Q: The target is an N-acetyltransferase from Bacillota: MQIIKLREHKEKLEQAANWFHQKWEIPLSAYQESMEACLQGSETIPQWYMMIHESEIIGGLGIIENDFHNRKDLSPNICALYVEKEFRSQGIAEKLLQEACDDMKMQGVHRLYLVTDHTHLYERYGWEFIGFVQAEDEDEMLRMYSYQI

The starting minibinder is: SLARLRMSPEMLRLLLRMMVRDRDEFDDDDAFDTFGSSPGGASSSSRRRRRERAFNRERRRRIRRYLRRRLRRALAANGMSEEEFEEELLRRFR

Predicted complex (target, then binder):
């Protein structure tokens, strides 16, 4: 198993976009647009990470500027973290998060954020709950976590 | 008038589904109490089903946020109100 960064593997764009689309059901074009921006290579983000096992994607996540909340100053954001059911409880999510942190640290990013509906999950990976933020264009409040790199 | 938004029929159906669902959705709350299950003693299949429901709920909420942003931007770019959009959308799918 190995983690790859999309920016270093342009040939993986369609496979990755389809995989995230199938897991999250957000339209395929949204992932394609973000991944095309990643491959242009002039910015630190967006960036996409996939865990590869025997040529198949078994887990992944993205780093984007804002994950649909009102705190634009709390950036960049981890999004779309998913690990296939058969590969869970093997530390893959933690490895993906660590790879994203290491990659961002090398590019001068000192802190990452994420929003989630989960409680008692990201604390186990060393992320700190820092309060609630408002979902973009909604009254809904989201739990926000931060990680100092 | 919907043609001004330059949205695919698939996108318009997703938006319609979101609007109808926002008014009538209640079913997933019945599984919410699974956080209170016994620590460490629950079966692995029961815990697995609870995680699946939580993921499905998260996925639906994230799709809704994506669709709301997409709609907001399209309406603003074309000077259309939400009320006008809702009327046109319902007319299209009647």
């Amino acid at each position: 198993m190995q983690i790859i960064k999309l920016r270093e593997h342009k040939e993986k764009l369609e496979q990755a976009a389809n995989w995230f689309h199938q897991k999250w059901e957000i339209p395929l074009s949204a992932y394609q647009e973000s991944m095309e921006a990643c491959l242009q290579g002039s910015e630190t983000i967006p960036q996409w990470y996939m865990m590869i096992h025997e040529s198949e994607i078994i887990g992944g996540l993205g780093i984007i500027e804002n994950d649909f909340h009102n705190r634009k100053d709390l950036s960049p954001n981890i999004c779309a973290l998913y690990v296939e059911k058969e590969f869970r409880s093997q530390g893959i999510a933690e490895k993906l998060l660590q790879e994203a942190c290491d990659d961002m640290k090398m590019q001068g990013v000192h802190r990452l954020y994420l929003v989630t509906d989960h409680t008692h999950l990201y604390e186990r990976y060393g992320w700190e709950f820092i309060g609630f933020v408002q979902a973009e264009d909604e009254d809904e409040m989201l739990r926000m976590y931060s990680y100092q790199i | 008038s919907l043609a001004r938004l330059r949205m695919s029929p698939e996108m318009l159906r997703l938006l319609l589904r979101m609007m109808v669902r926002d008014r009538d959705e209640f079913d997933d709350d019945d599984a919410f109490d699974t956080f209170g299950s016994s620590p460490g003693g629950a079966s692995s299949s029961s815990r697995r089903r609870r995680r699946e429901r939580a993921f499905n709920r998260e996925r639906r909420r994230r799709i809704r946020r994506y669709l709301r942003r997409r709609l907001r931007r399209a309406l603003a770019a074309n000077g259309m109100s939400e009320e006008e959009f809702e009327e046109e959308l319902l007319r299209r799918f009647r």

A: All structures and outcomes here are computed predictions, with no measured affinities behind them.

Q: On the binder's second helix, F55 rests against target W24 and Y82. What does F55Q do?

A: The predicted effect is negative. Q55 keeps Y82 but loses W24, the binder shifts, and its R59 no longer hydrogen-bonds to the backbone of target K23. A polar amide is probably a poor substitute for a ring between these aromatic residues.

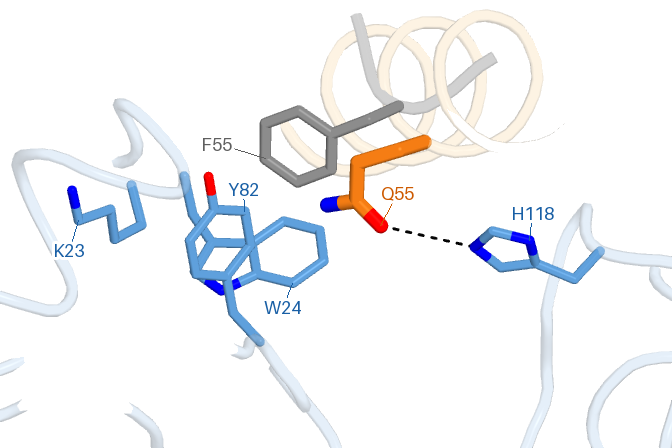
F55Q near target K23, W24, Y82 and H118, with the old side chain gray, the new one orange and target residues blue. Each close-up shows one of several predicted models, with close polar atoms joined by dashes; the discussion ignores those that don't recur across predictions.

Q: What about F55R/R68L, which replaces that ring and an arginine lying against target E138?

A: This mutant is far less likely to bind, by the model, and has no reliable placement on the target. Burying a charge at position 55 may be costly, but the two replacements cannot be separated.

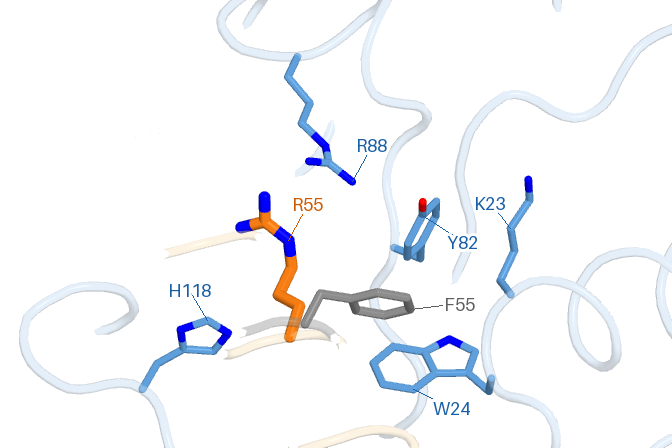
F55R with target K23, W24, Y82, R88 and H118.

Q: G36E/F55Q pairs the glutamine with a change at a loop glycine that has no lasting hold on the target. How does it fare?

A: It comes out behind in the prediction. E36 finds no partner. Q55 hydrogen-bonds to target H118, but W24 is again lost and the binder shifts, much as with F55Q alone.

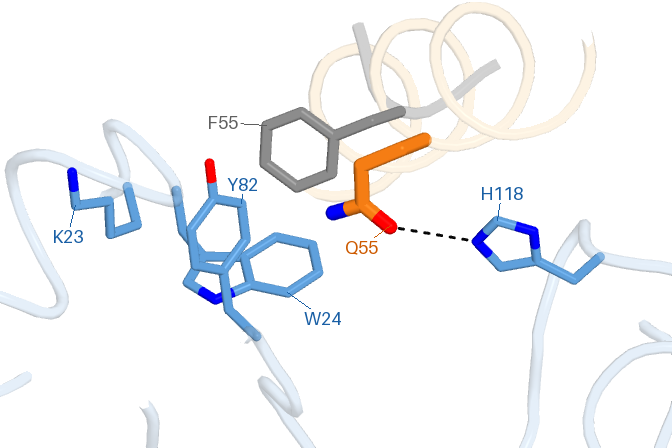
F55Q with target K23, W24, Y82 and H118.

Q: In F55L/R61E, what follows from changing both the ring and R61, which forms salt bridges with target D117 and E140?

A: A much weaker binder is expected, with no dependable pose. Glutamate would plausibly repel those acidic residues, so this does not show whether leucine alone could serve at 55.

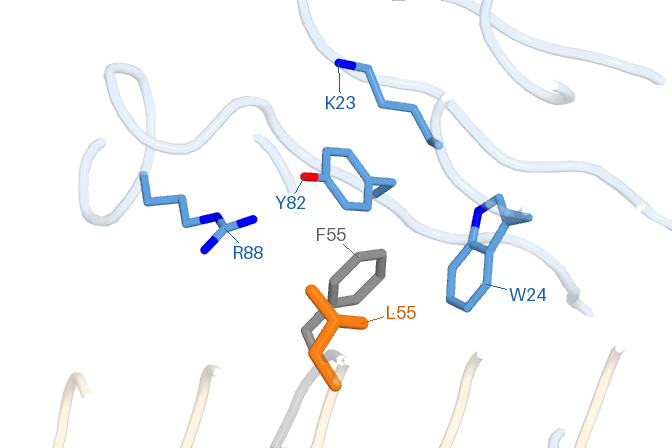
F55L with target K23, W24, Y82 and R88.

Q: L14, on the first helix, only grazes target P27. R69, on the second, touches target F68, hydrogen-bonds to N66 and pairs with E136. What does L14M/R69H give?

A: It outperforms in silico and becomes the parent. M14 settles against P27, while H69 keeps F68 but gives up the polar links. Flexible methionine may fit the proline better, though either replacement could be responsible.

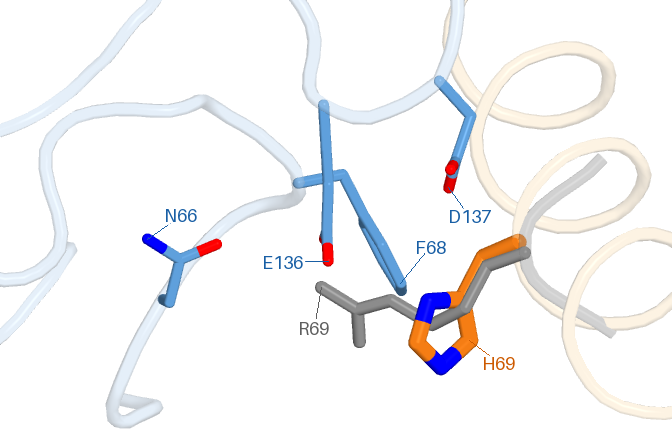
R69H with target N66, F68, E136 and D137.

Q: F55N/R64M changes the ring beside target W24 and Y82, plus an arginine salt-bridged to target E138. What happens?

A: The predicted effect is strongly negative, and the model cannot place the binder with confidence. Losing aromatic packing and a charge pair together could explain it, in unknown proportions.

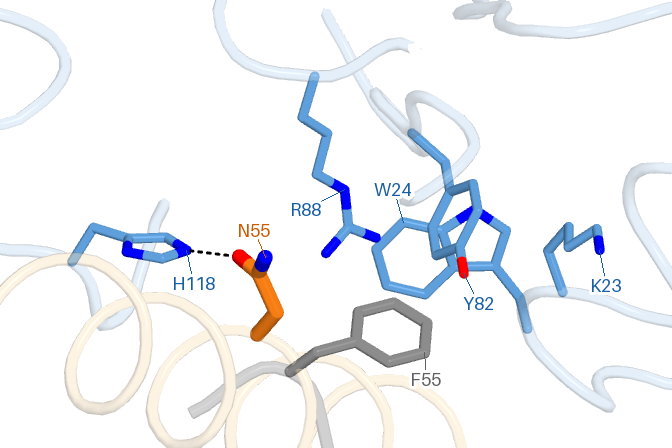
F55N with target K23, W24, Y82, R88 and H118.

Q: Binder R62 lies against target W24 and pairs with D67, while binder H69 touches target F68. How does R62K/H69K compare?

A: It underperforms in silico. The lysines retain these partners, so the contacts offer little explanation. The flat groups of arginine and histidine may suit aromatic neighbors better, but neither replacement is tested alone.

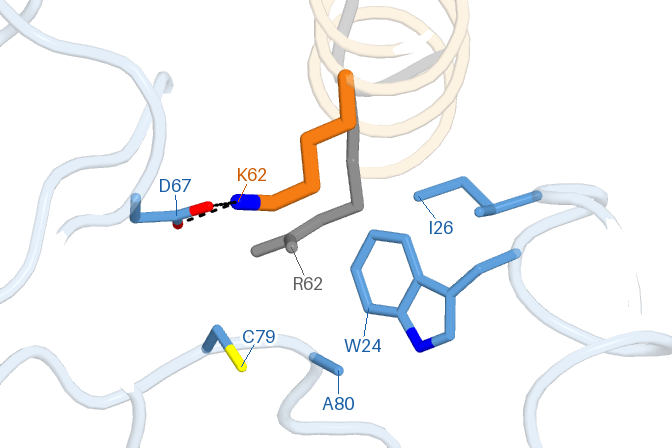
R62K with target W24, I26, D67, C79 and A80.

Q: In the parent, R61 forms a salt bridge with target D117. What about R61Q?

A: It is expected to be a weaker binder. Q61 hydrogen-bonds to target E140 instead, and binder R65 loses its salt bridge there. Although binder R57 takes over D117, this acidic patch seems to prefer a positive charge at 61.

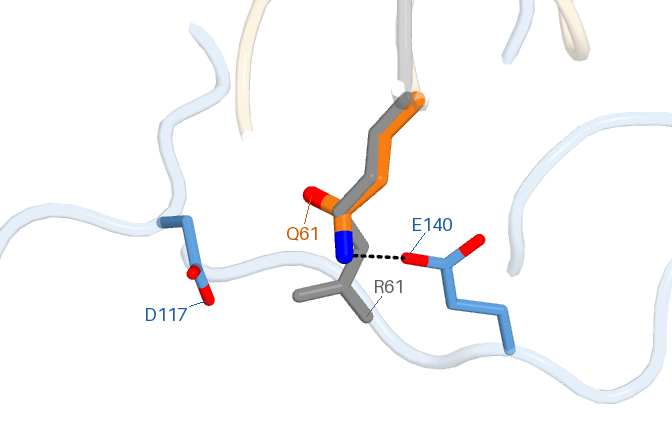
R61Q with target D117 and E140.

Q: A54, on the second helix, makes no consistent contact with the target. What does A54V change?

A: The prediction is essentially level, so the parent stays. V54 reaches target D117 and H118, but binder R65 loses its pairing with E140. Gains and losses may cancel.

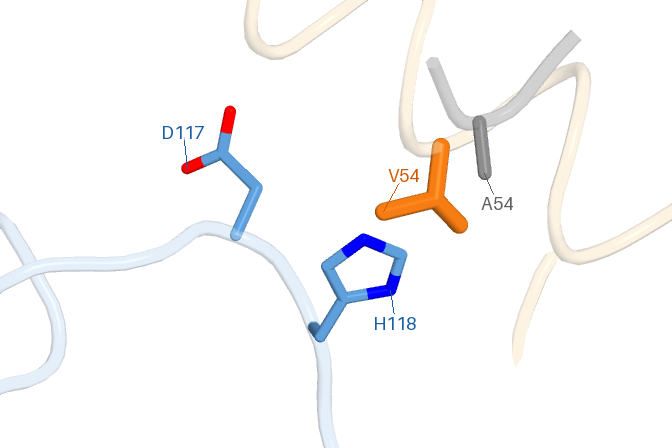
A54V with target D117 and H118.

Q: And E52I, replacing a glutamate that pairs with target K85?

A: The predicted effect is about neutral, and it is not carried forward. I52 has no steady partner. The lost salt bridge may be worth little, or be offset by a new one between binder R72 and target D137.

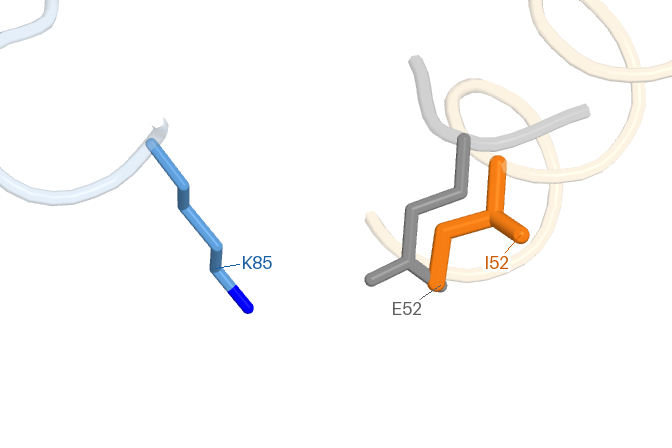
E52I with target K85.

Q: Binder M11 just brushes target P27, and binder Y66 nestles among target I26, P27, A30 and F68. What is the outcome of M11W/Y66F?

A: By the model, it is less likely to bind. W11 lies against P27 and F66 keeps the tyrosine's neighbors, so the contacts do not account for the decline. Either the added bulk or the missing hydroxyl could matter.

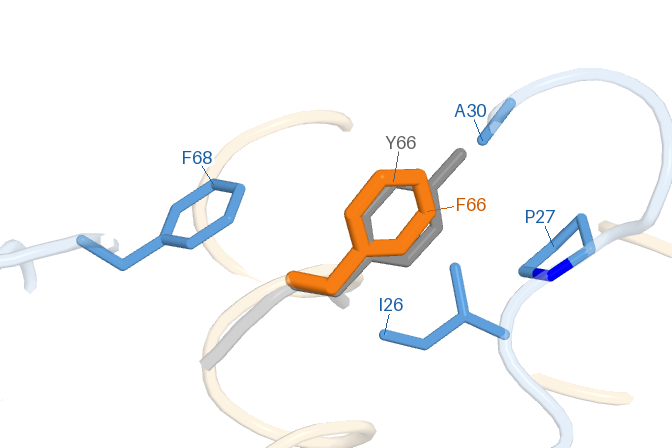
Y66F with target I26, P27, A30 and F68.

Q: E52D/R59E shortens the partner of target K85 and changes R59, which touches target W24, pairs with E25 and hydrogen-bonds to the K23 backbone. How does it do?

A: It falls far behind in the prediction, without a trustworthy pose. Since position 52 tolerates isoleucine, R59E is the likelier cause: it would face E25 with a like charge and could not donate the hydrogen bond.

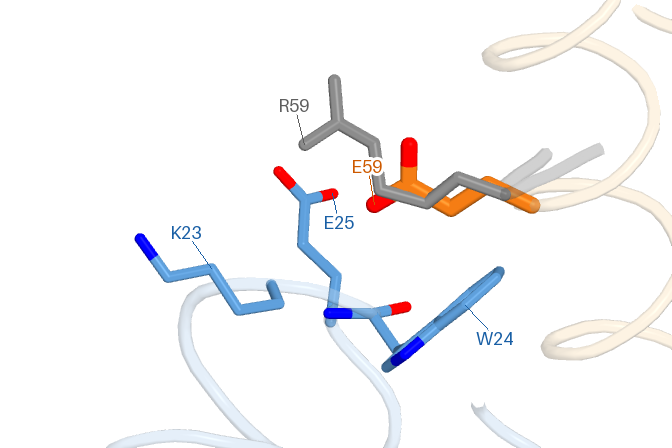
R59E with target K23, W24 and E25.

Q: What does M11T do to the methionine that skims target P27?

A: It is expected to be a stronger binder and becomes the parent, keeping L14M/R69H. T11 sits against P27 and hydrogen-bonds to target S29. Binder E10 also gains contact with P27 and a hydrogen bond to the L28 backbone. A short side chain with a hydroxyl probably lets the first helix fit this loop more closely.

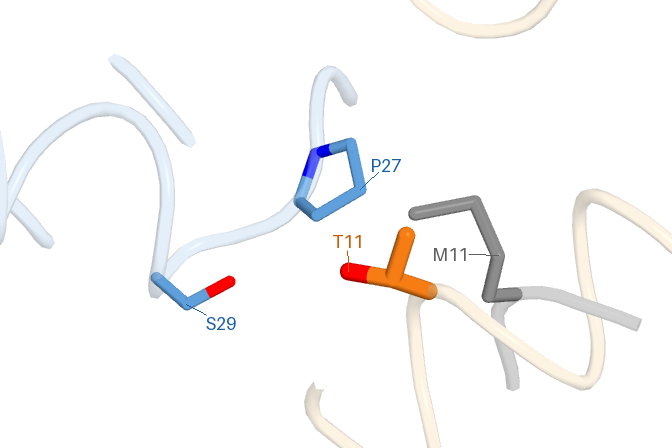
M11T with target P27 and S29.

Q: Binder R65 now lies along target A135 and L142 and pairs with E140. What about R65Y?

A: The predicted effect is negative. Y65 touches target F68, A135 and E138, but leaves L142 and keeps only a hydrogen bond to E140. Binder R59 also loses its link to the K23 backbone. A rigid, neutral ring may fit this acidic stretch less well than a flexible cation.

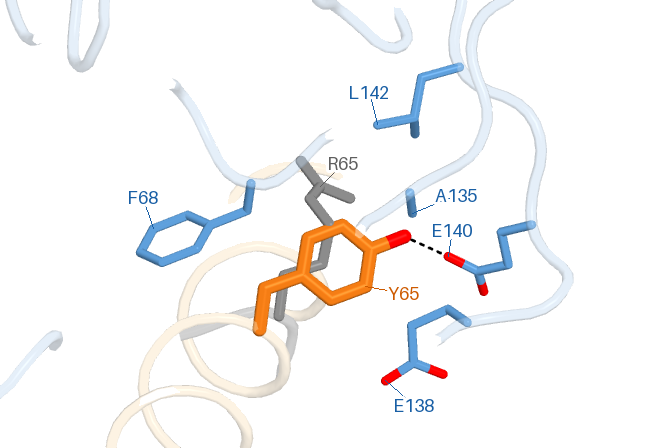
R65Y with target F68, A135, E138, E140 and L142.

Q: F55Q/E82R changes the ring beside target W24 and Y82, along with a glutamate on the binder's third helix that has no stable target contact. How does this parent respond?

A: The mutant underperforms badly in silico. Q55 again loses W24, binder R59 lets go of the K23 backbone, and R82 finds no partner. The drop exceeds that of F55Q alone, but the parent differs too, so E82R cannot simply be blamed.

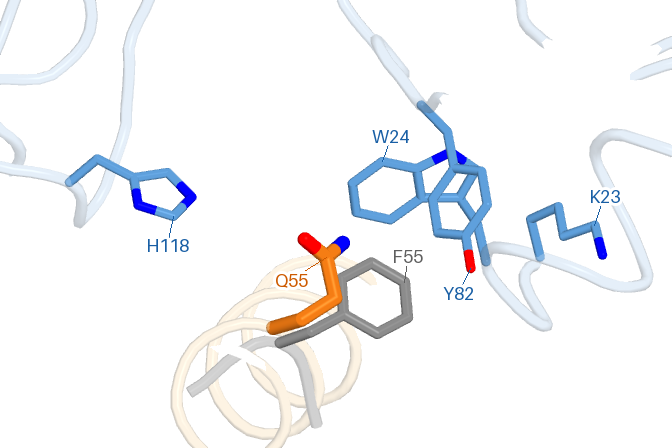
F55Q with target K23, W24, Y82 and H118.

Q: What does A54I do at the alanine that has no steady target partner?

A: The prediction hardly moves, and the parent is retained. Like valine, I54 reaches target D117 and H118, while binder R65 loses E140 and binder R62 loses its hydrogen bond to the V115 backbone. Extra bulk here seems to trade one contact for another.

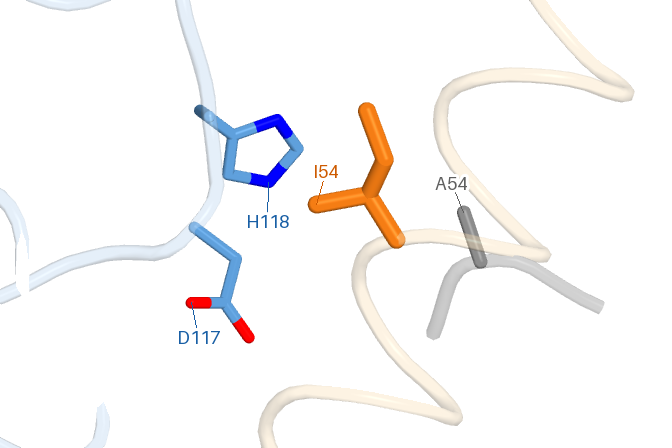
A54I with target D117 and H118.

Q: M14A/R59Y alters the methionine on target P27 and the arginine that engages target K23, W24 and E25. What is the result?

A: It is far less likely to bind, by the model, and no convincing pose emerges. Alanine probably cannot reach the proline, and tyrosine cannot form the salt bridge. Either loss might dominate.

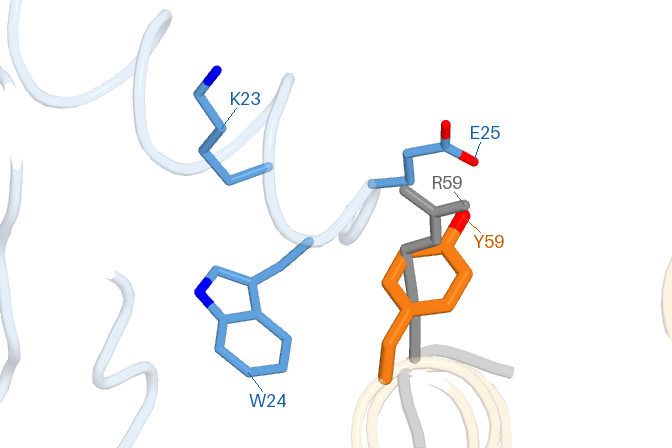
R59Y with target K23, W24 and E25.

Q: Which design is best overall?

A: The one carrying M11T/L14M/R69H, which comes out far ahead of the start in the prediction and has a confidently modelled interface: SLARLRMSPETLRMLLRMMVRDRDEFDDDDAFDTFGSSPGGASSSSRRRRRERAFNRERRRRIRRYLRHRLRRALAANGMSEEEFEEELLRRFR

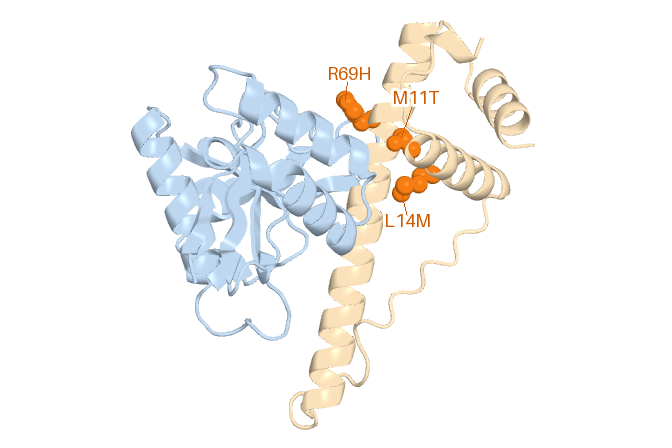
The whole final complex, with the target pale blue, the binder pale orange and side chains that differ from the start as orange spheres.

Q: What does this target want from a binder?

A: The predictions favor a second helix that combines aromatic packing with positive charge. Binder F55 covers target W24 and Y82, and every mutant replacing it falls behind, though only glutamine is tested alone. Binder R59 and R62 also lie against W24 while pairing with target E25 and D67. Arginines at 61, 64, 65 and 72 meet the acidic D117, E138, E140 and D137, with the clearest support for 61 and 65. Binder Y66 sits among target I26, P27, A30 and F68, and binder H69 also touches F68.

On the first helix, the predictions favor a small, hydrogen-bonding threonine at 11, which meets target P27 and S29, with E10 alongside. M14 adds nonpolar contact with P27, although its benefit is inseparable from that of H69.

They argue against polar residues at 55, loss of charge at 61 or 65 and, less directly, acidic residues at 59 or 61. Positions 52 and 54 tolerate the nonpolar replacements tried, without predicted gain.